The target is the copper chaperone PCu(A)C from Nevskia.

Target sequence: MTKCLAAPATVLLLTLAACKPTQPPAPPAEPAVAEPAAPVAVYKIGALTISEARTRETPPHGTTTAGFLTIRNDGSEPDRLLGASATAAAASVELHEMSSTADGVMQMRALPDGLTIAPGSEVALAPGGVHLMLIGLNQTLVAGQTLPVELSFEKAGKLTVPLAIKAFAPL

Starting nanobody, numbered sequentially along the chain: QVQLVESGGGLVQAGDSLRLSCAASGRTFSIYYMGWFRQAPGKERERVASIIWSDGRTDYADSVKGRFTISRDNAKRTLYLQMNTLKPEDTAVYYCAALVIDGQTYWGQGTQVTVSS

The predicted pose of the binder on its target:
């Protein structure tokens, strides 16, 4: 029962009818999320700069997706990405790496001890390498929106960054 | 990495059937999801049918439910689309796509399906 039906009846009736902008607020807007900002959104904590934060939309019934970002350490001391979480949206987030065995076979393994970011260096989490695995998603990830993920660094602490959700289909 | 090759397209008449195949090769053990997509001239590419590779759960676009069936052969790493009761509006280039668990996507080159009325 919408409020218009029950609201002081008359006063809100028009509002209720008009408040059903069933017309999608035109803009759920691809940019409504990680809006543009700058050509490149960056996020900072301590000596670390995080950029290119993104994930992939999920297919129907998909409950897992990968996340990516770049971490630059402008400090003089190493830091380490210990892990991440997205508790509003995923049961867990794990740090994984794709690597080759001596026989050239690609494999994926967890990095339970985290990922070191050496002083003065830049580490990319990207397909085919180190990446976040968002596991047990409780919602469909829709391209054009964002997904907040909390990163935990050994020295710099915790920082929540929005991952831009990118389309599955190529173009 | 992963290579996808579609086959089975062609020109048919309304009401006919076709079966598309997509052979996957390369690093296929990490495939999480595969699907069939189609794109008609001047239109956006749309999902037709998809399957979660590990457990076989399927999903279909409303426009093809009851007419199309997606299936897979794990041993051959091959995806199929059985298309029955074809209509002129099914005319499109059909693409096989795969999503690997680490977020990479791969696409085939497409196979043309033309349904004449």
């Amino acid at each position: 029962m919408t409020k218009c039906l029950a609201a002081p009846a008359t006063v809100l009736l028009l509002t209720l009818a008009a408040c059903k902008p069933t017309q999608p607020p035109a803009p759920p807007a691809e940019p409504a999320v990680a809006e543009p900002a700058a050509p490149v959104a960056v996020y900072k904590i301590g000596a670390l700069t995080i950029s290119e934060a993104r994930t992939r939309e999920t297919p129907p019934h998909g409950t897992t997706t990968a996340g990516f970002l770049t971490i630059r350490n402008d400090g003089s001391e190493p830091d380490r990405l210990l892990g991440a979480s997205a508790t509003a949206a995923a049961a867990s987030v794990e740090l994984h790496e794709m690597s080759s065995t001596a026989d050239g076979v690609m494999q994926m393994r967890a990095l339970p001890d985290g990922l070191t970011i050496a002083p003065g260096s830049e580490v990319a989490l990207a397909p085919g390498g180190v990446h976040l695995m968002l596991i047990g998603l409780n919602q469909t990830l829709v391209a054009g929106q964002t997904l907040p993920v909390e990163l935990s660094f050994e020295k710099a602490g915790k920082l929540t960054v929005p991952l831009a959700i990118k389309a599955f289909a190529p173009l | 990495q992963v290579q996808l090759v579609e086959s089975g397209g062609g020109l048919v008449q309304a009401g006919d059937s076709l079966r598309l195949s997509c052979a996957a090769s390369g690093r296929t053990f990490s495939i999480y999801y595969m699907g069939w997509f189609r794109q008609a001239p001047g239109k956006e590419r749309e999902r037709v049918a998809s399957i979660i590779w590990s457990d076989g759960r399927t999903d279909y676009a409303d426009s093809v439910k009851g007419r199309f069936t997606i299936s897979r052969d794990n041993a051959k790493r091959t995806l199929y689309l059985q298309m029955n009761t074809l209509k002129p509006e099914d005319t499109a280039v059909y693409y096989c796509a795969a999503l690997v668990i680490d977020g990479q996507t791969y696409w085939g080159q497409g196979t043309q399906v033309t349904v004449s009325s």

All structures here are computed rather than measured, so every effect on binding is a prediction.

The first round applies Thr58Ser/Gln104Tyr/Thr105Gln to the nanobody and is predicted to be severely damaging. In the parent sequence, CDR3 residues Gln104 and Thr105 rest against target Pro127 and Phe168, respectively, while Thr58 in CDR2 only grazes target His61. The variant has no reliable pose. Larger CDR3 side chains may crowd the site, but no mutation can be blamed individually.

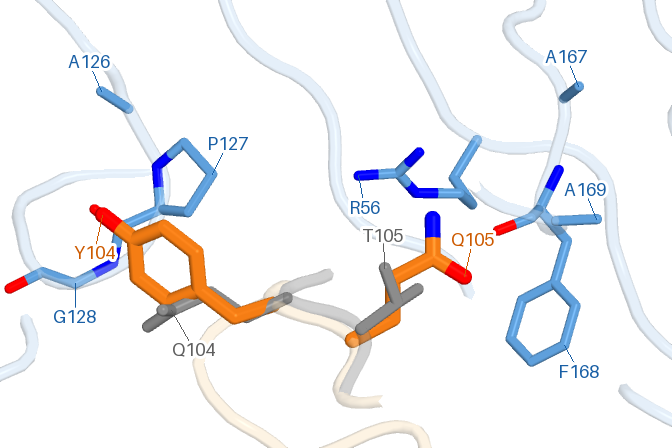
Thr105Gln and Gln104Tyr overlaid on the parent pose near target Pro127 and Phe168, with old side chains gray, new ones orange and target residues blue. Only one of the repeated predictions is pictured each time, with dashes for its possible hydrogen bonds; only those that persist from model to model count as bonds in the text.

Tyr32Asn/Ile52Val/Asp59Asn is predicted to be tolerated, without improving on the parent sequence. In CDR1, Asn32 keeps a hydrogen bond to the target backbone at Thr64 but gives up the tyrosine's packing. The neighboring Tyr33 gains backbone hydrogen bonds to target Thr63 and Thr64, perhaps in compensation. In CDR2, Val52 and Asn59 preserve the contacts with target His61 and Pro60.

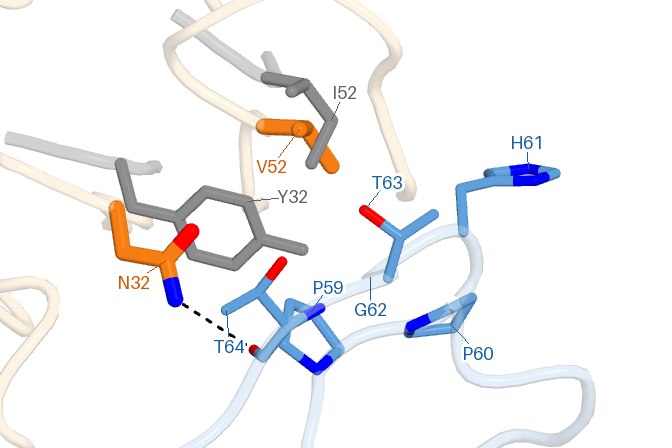
Tyr32Asn and Ile52Val beside target residues Pro59 to Thr64.

The calculation strongly disfavors Asp102Lys. This CDR3 aspartate lies against target Met98 and His131 and hydrogen-bonds to the backbone of target Gly128. With lysine, no dependable pose emerges, suggesting that the site suits a short hydrogen-bond acceptor better than a long, positive side chain.

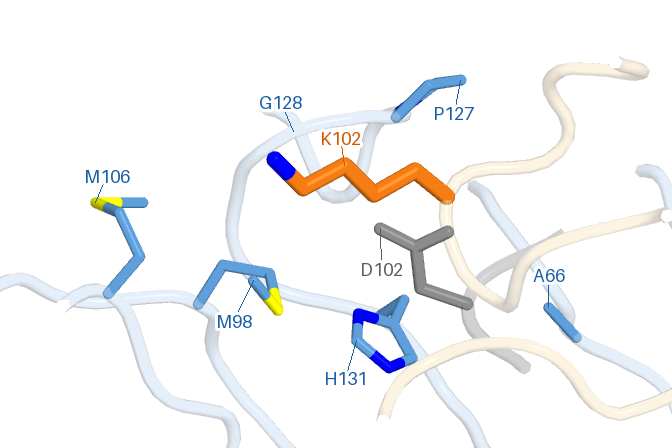
Asp102Lys near target Met98, Gly128 and His131.

With Tyr33Trp, the modelled interaction is essentially unchanged. Both residues pack against target Pro59, Pro60 and Phe168. Flat aromatic faces generally suit proline and phenylalanine rings, and either seems adequate here.

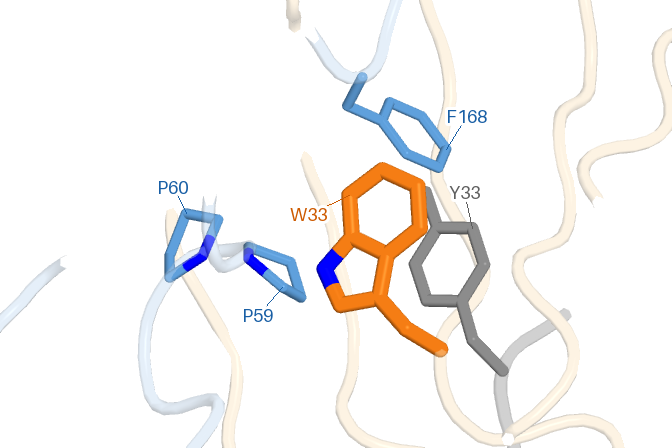
Tyr33Trp with target Pro59, Pro60 and Phe168.

Arg27Leu scores about level with the parent sequence, which is retained. The CDR1 arginine touches target Met106, whereas leucine finds no lasting partner. Binder Thr28 gains a hydrogen bond to the Met106 backbone and binder Phe29 reaches target Met98, which may offset the loss.

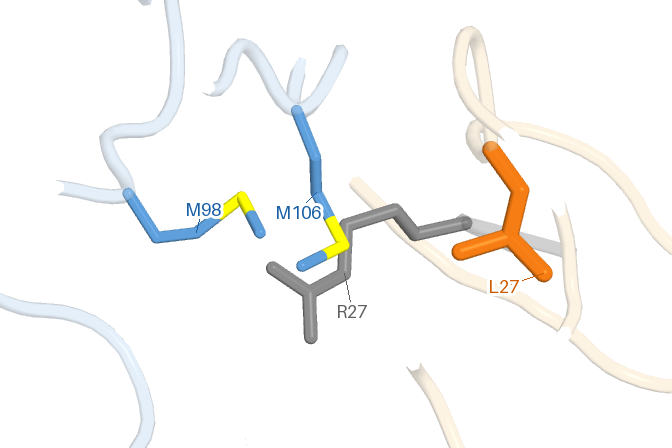
Arg27Leu near target Met98 and Met106.

Tyr32Leu is predicted to be advantageous and becomes the new parent sequence. Leucine keeps the packing against target Thr64 but loses the contact with target Pro59 and the backbone hydrogen bonds. Binder Tyr33 takes over those bonds to target Thr63 and Thr64, touching target Gly62 and leaving Phe168. A similar shift accompanied Asn32 without benefit, so leucine's nonpolar contact may be the difference, although the asparagine variant carried other mutations.

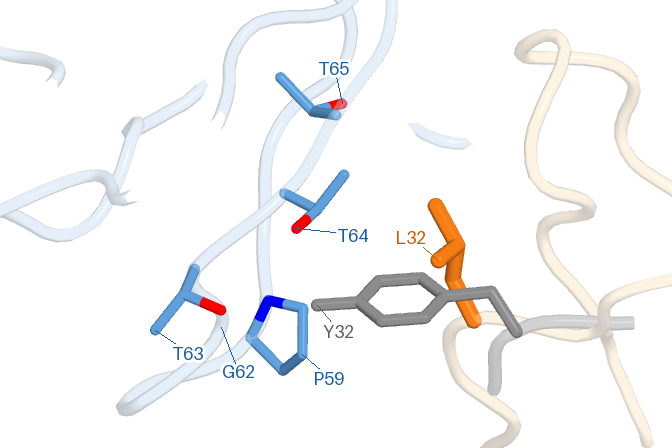
Tyr32Leu beside target Pro59 and Gly62 to Thr65.

Gln104Thr is predicted to be neutral and is not adopted. The shorter side chain only brushes target Pro127 and Gly128, so the glutamine's firmer packing on Pro127 appears to contribute little.

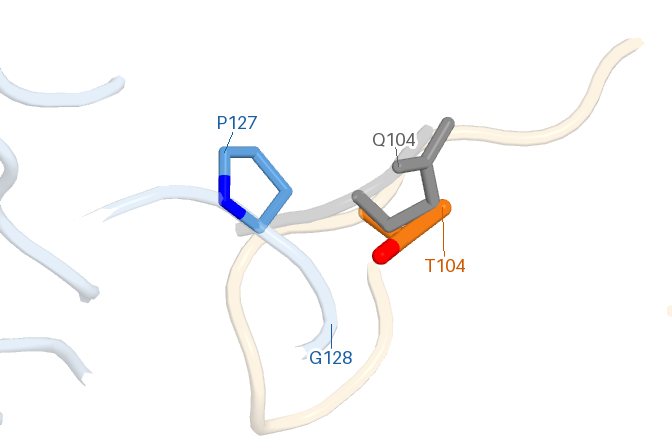
Gln104Thr near target Pro127 and Gly128, with the parent overlaid on the new pose.

Tyr33Trp/Thr58Ala/Val100Tyr scores neither above nor below the parent sequence to any clear degree. Trp33 trades the tyrosine's backbone hydrogen bonds for packing on target Phe168, while staying on target Pro59. Ala58 remains marginal, and CDR3 position 100 has no stable target contact with either residue. Binder Asp102 now bonds to target Gly128 through its own backbone. These exchanges seem to balance.

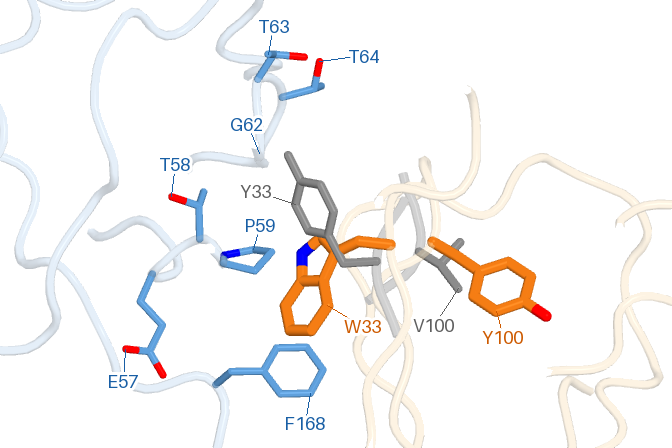
Tyr33Trp and Val100Tyr with target Pro59, Thr63, Thr64 and Phe168.

Arg27Met/Tyr33Asp/Leu99Ile is expected to be a much weaker binder. The pose shifts: Asp33 leaves target Thr58 to Thr64 for Phe168, Pro170 and Leu171, and Ile99 in CDR3 moves from target Arg56 and Phe168 to Pro170 and Leu171. Met27 scarcely reaches the target, and binder Leu32, Phe37 and Asp59 lose their usual partners. Replacing the aromatic ring with a small charged group is a plausible cause, though it is not isolated.

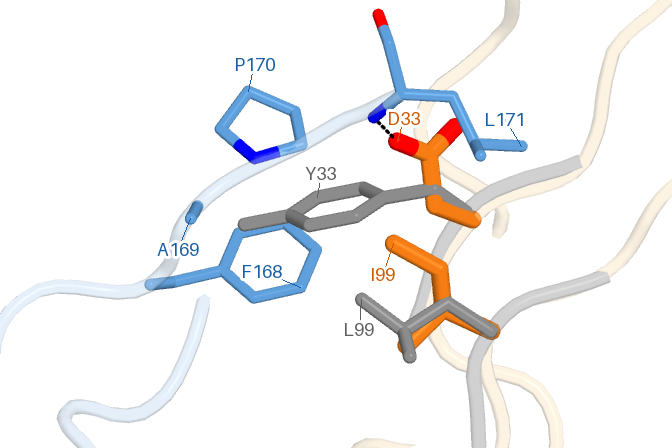
Tyr33Asp and Leu99Ile near target Phe168 to Leu171, with the parent overlaid on the new pose.

After Asp59Ile, the modelled interaction gets far weaker. Isoleucine keeps the aspartate's contact with target Pro60 and adds target Pro59, so the contacts do not explain the loss. Since asparagine was tolerated in an earlier combination, this CDR2 position may prefer a small polar residue to a branched hydrophobic one.

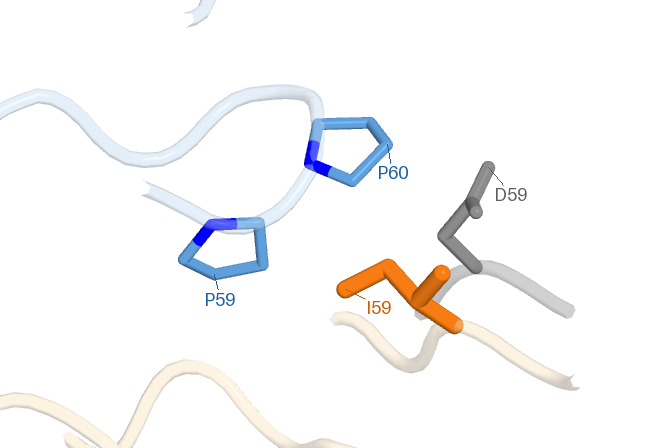
Asp59Ile beside target Pro59 and Pro60.

Arg27Leu/Phe29Tyr/Ile101Met makes no appreciable difference in the calculation. Leu27 loses the arginine's hold on target Gly104 to Met106, while Tyr29 reaches target Met98 and Met106, which Phe29 does not steadily touch in this parent. In CDR3, Met101 retains target Met108 but loses Met133. These flexible methionines may accommodate several arrangements about equally well.

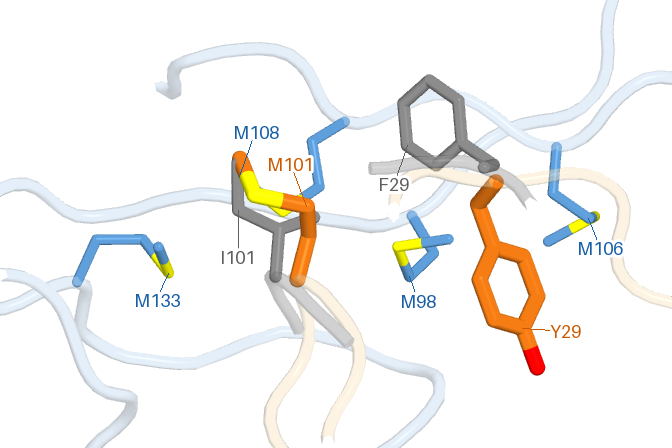
Ile101Met and Phe29Tyr among target Met98, Met106, Met108 and Met133.

Tyr33Thr scores far below the parent sequence. The tyrosine spans target Thr58, Pro59 and Gly62 and bonds to the backbone beyond them, whereas threonine yields no convincing pose. Because tryptophan is tolerated without a hydroxyl, the missing feature is probably the large aromatic ring.

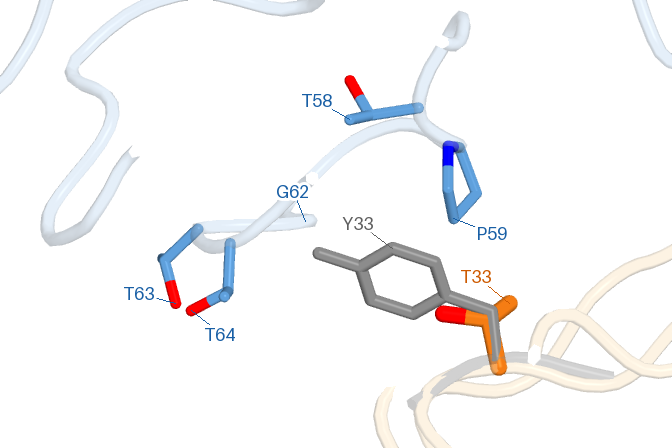
Tyr33Thr overlaid on the parent pose near target Thr58, Pro59 and Gly62 to Thr64.

Tyr33Lys/Ser50Ala/Thr58Gly is heavily disfavored by the calculation, and its pose is uncertain. Ser50 and Thr58 in CDR2 make only glancing contact with target Pro59 to His61 in the parent sequence. Losing the ring at binder position 33 is therefore a likely cause, although the CDR2 mutations could also disturb their loop.

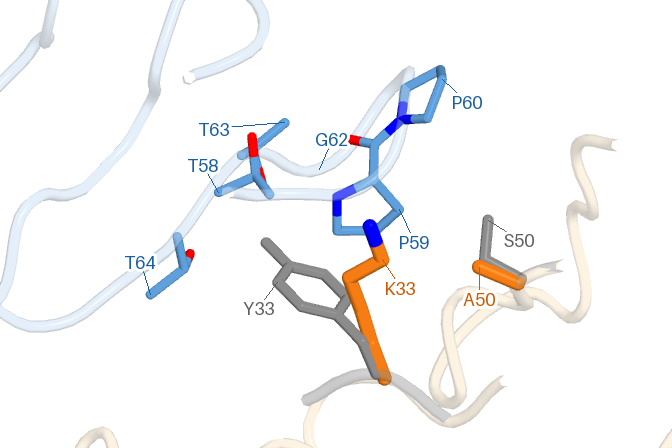
Tyr33Lys and Ser50Ala overlaid on the parent pose near target Pro59, Pro60, Thr63 and Thr64.

Thr105Val is predicted to be tolerated but brings no gain. Valine has nearly the shape of threonine and packs against the same target residues, Arg56 and Phe168, so the hydroxyl seems dispensable. Elsewhere, binder Arg27 and Ile101 lose touch with target Met106 and Met133, respectively.

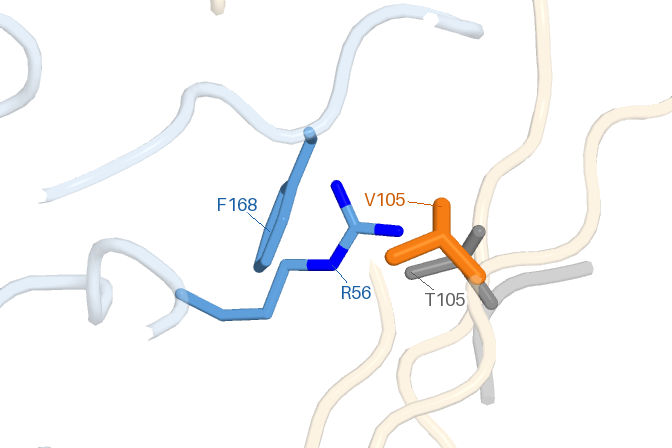
Thr105Val with target Arg56 and Phe168.

Tyr33Trp/Val100Tyr/Gln104Thr is expected to be a stronger binder and replaces the parent sequence. Trp33 again exchanges backbone hydrogen bonds for packing on target Phe168 alongside Pro59, Thr104 sits on target Pro127, and Tyr100 has no steady target partner. Binder Asp102 packs against target Gly128 and bonds to it backbone to backbone. Tyr33Trp and Gln104Thr were each neutral alone, and the neutral combination containing Thr58Ala made very similar contacts. The gain thus belongs to the set, and the contacts do not account for it.

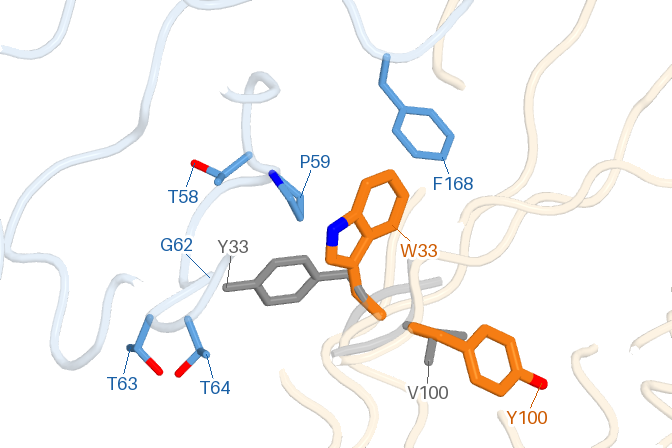
Tyr33Trp and Val100Tyr with target Pro59, Gly62, Thr64 and Phe168.

The best design overall carries Tyr32Leu/Tyr33Trp/Val100Tyr/Gln104Thr. It has a confidently modelled interface and scores far above the starting nanobody.

Final sequence: QVQLVESGGGLVQAGDSLRLSCAASGRTFSILWMGWFRQAPGKERERVASIIWSDGRTDYADSVKGRFTISRDNAKRTLYLQMNTLKPEDTAVYYCAALYIDGTTYWGQGTQVTVSS

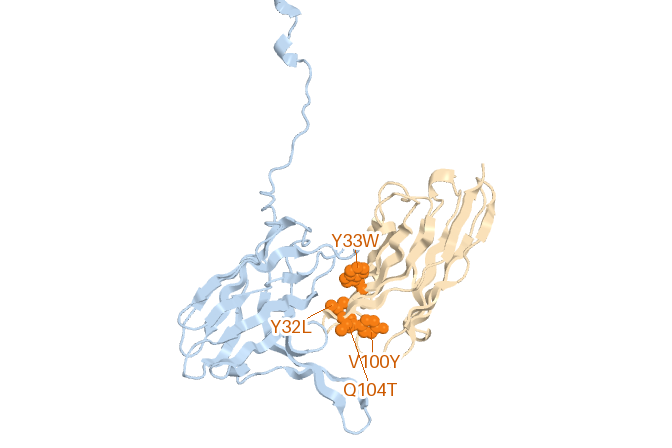
The final complex, with the target pale blue, the binder pale orange and side chains that differ from the start as orange spheres.

Against this target, the predictions favor a binder that surrounds target Phe168 with aromatic and nonpolar groups, here Trp33, Ala97, Leu99, Thr105 and framework residues Phe37 and Trp107. Binder position 33, which also covers target Pro59, needs a large aromatic ring, and leucine beside it at position 32 suits target Thr64. The calculations also favor keeping a small polar residue at binder position 59, against target Pro60, and aspartate at 102, near target Met98 and Gly128.

There is more latitude elsewhere in the binder. Isoleucine or methionine at 101 can meet target Met108, threonine or valine fits at 105, and Arg27 is replaceable. The predictions argue against threonine and probably charged residues at 33, isoleucine at 59 and lysine at 102, and more tentatively against enlarging 104 and 105 together.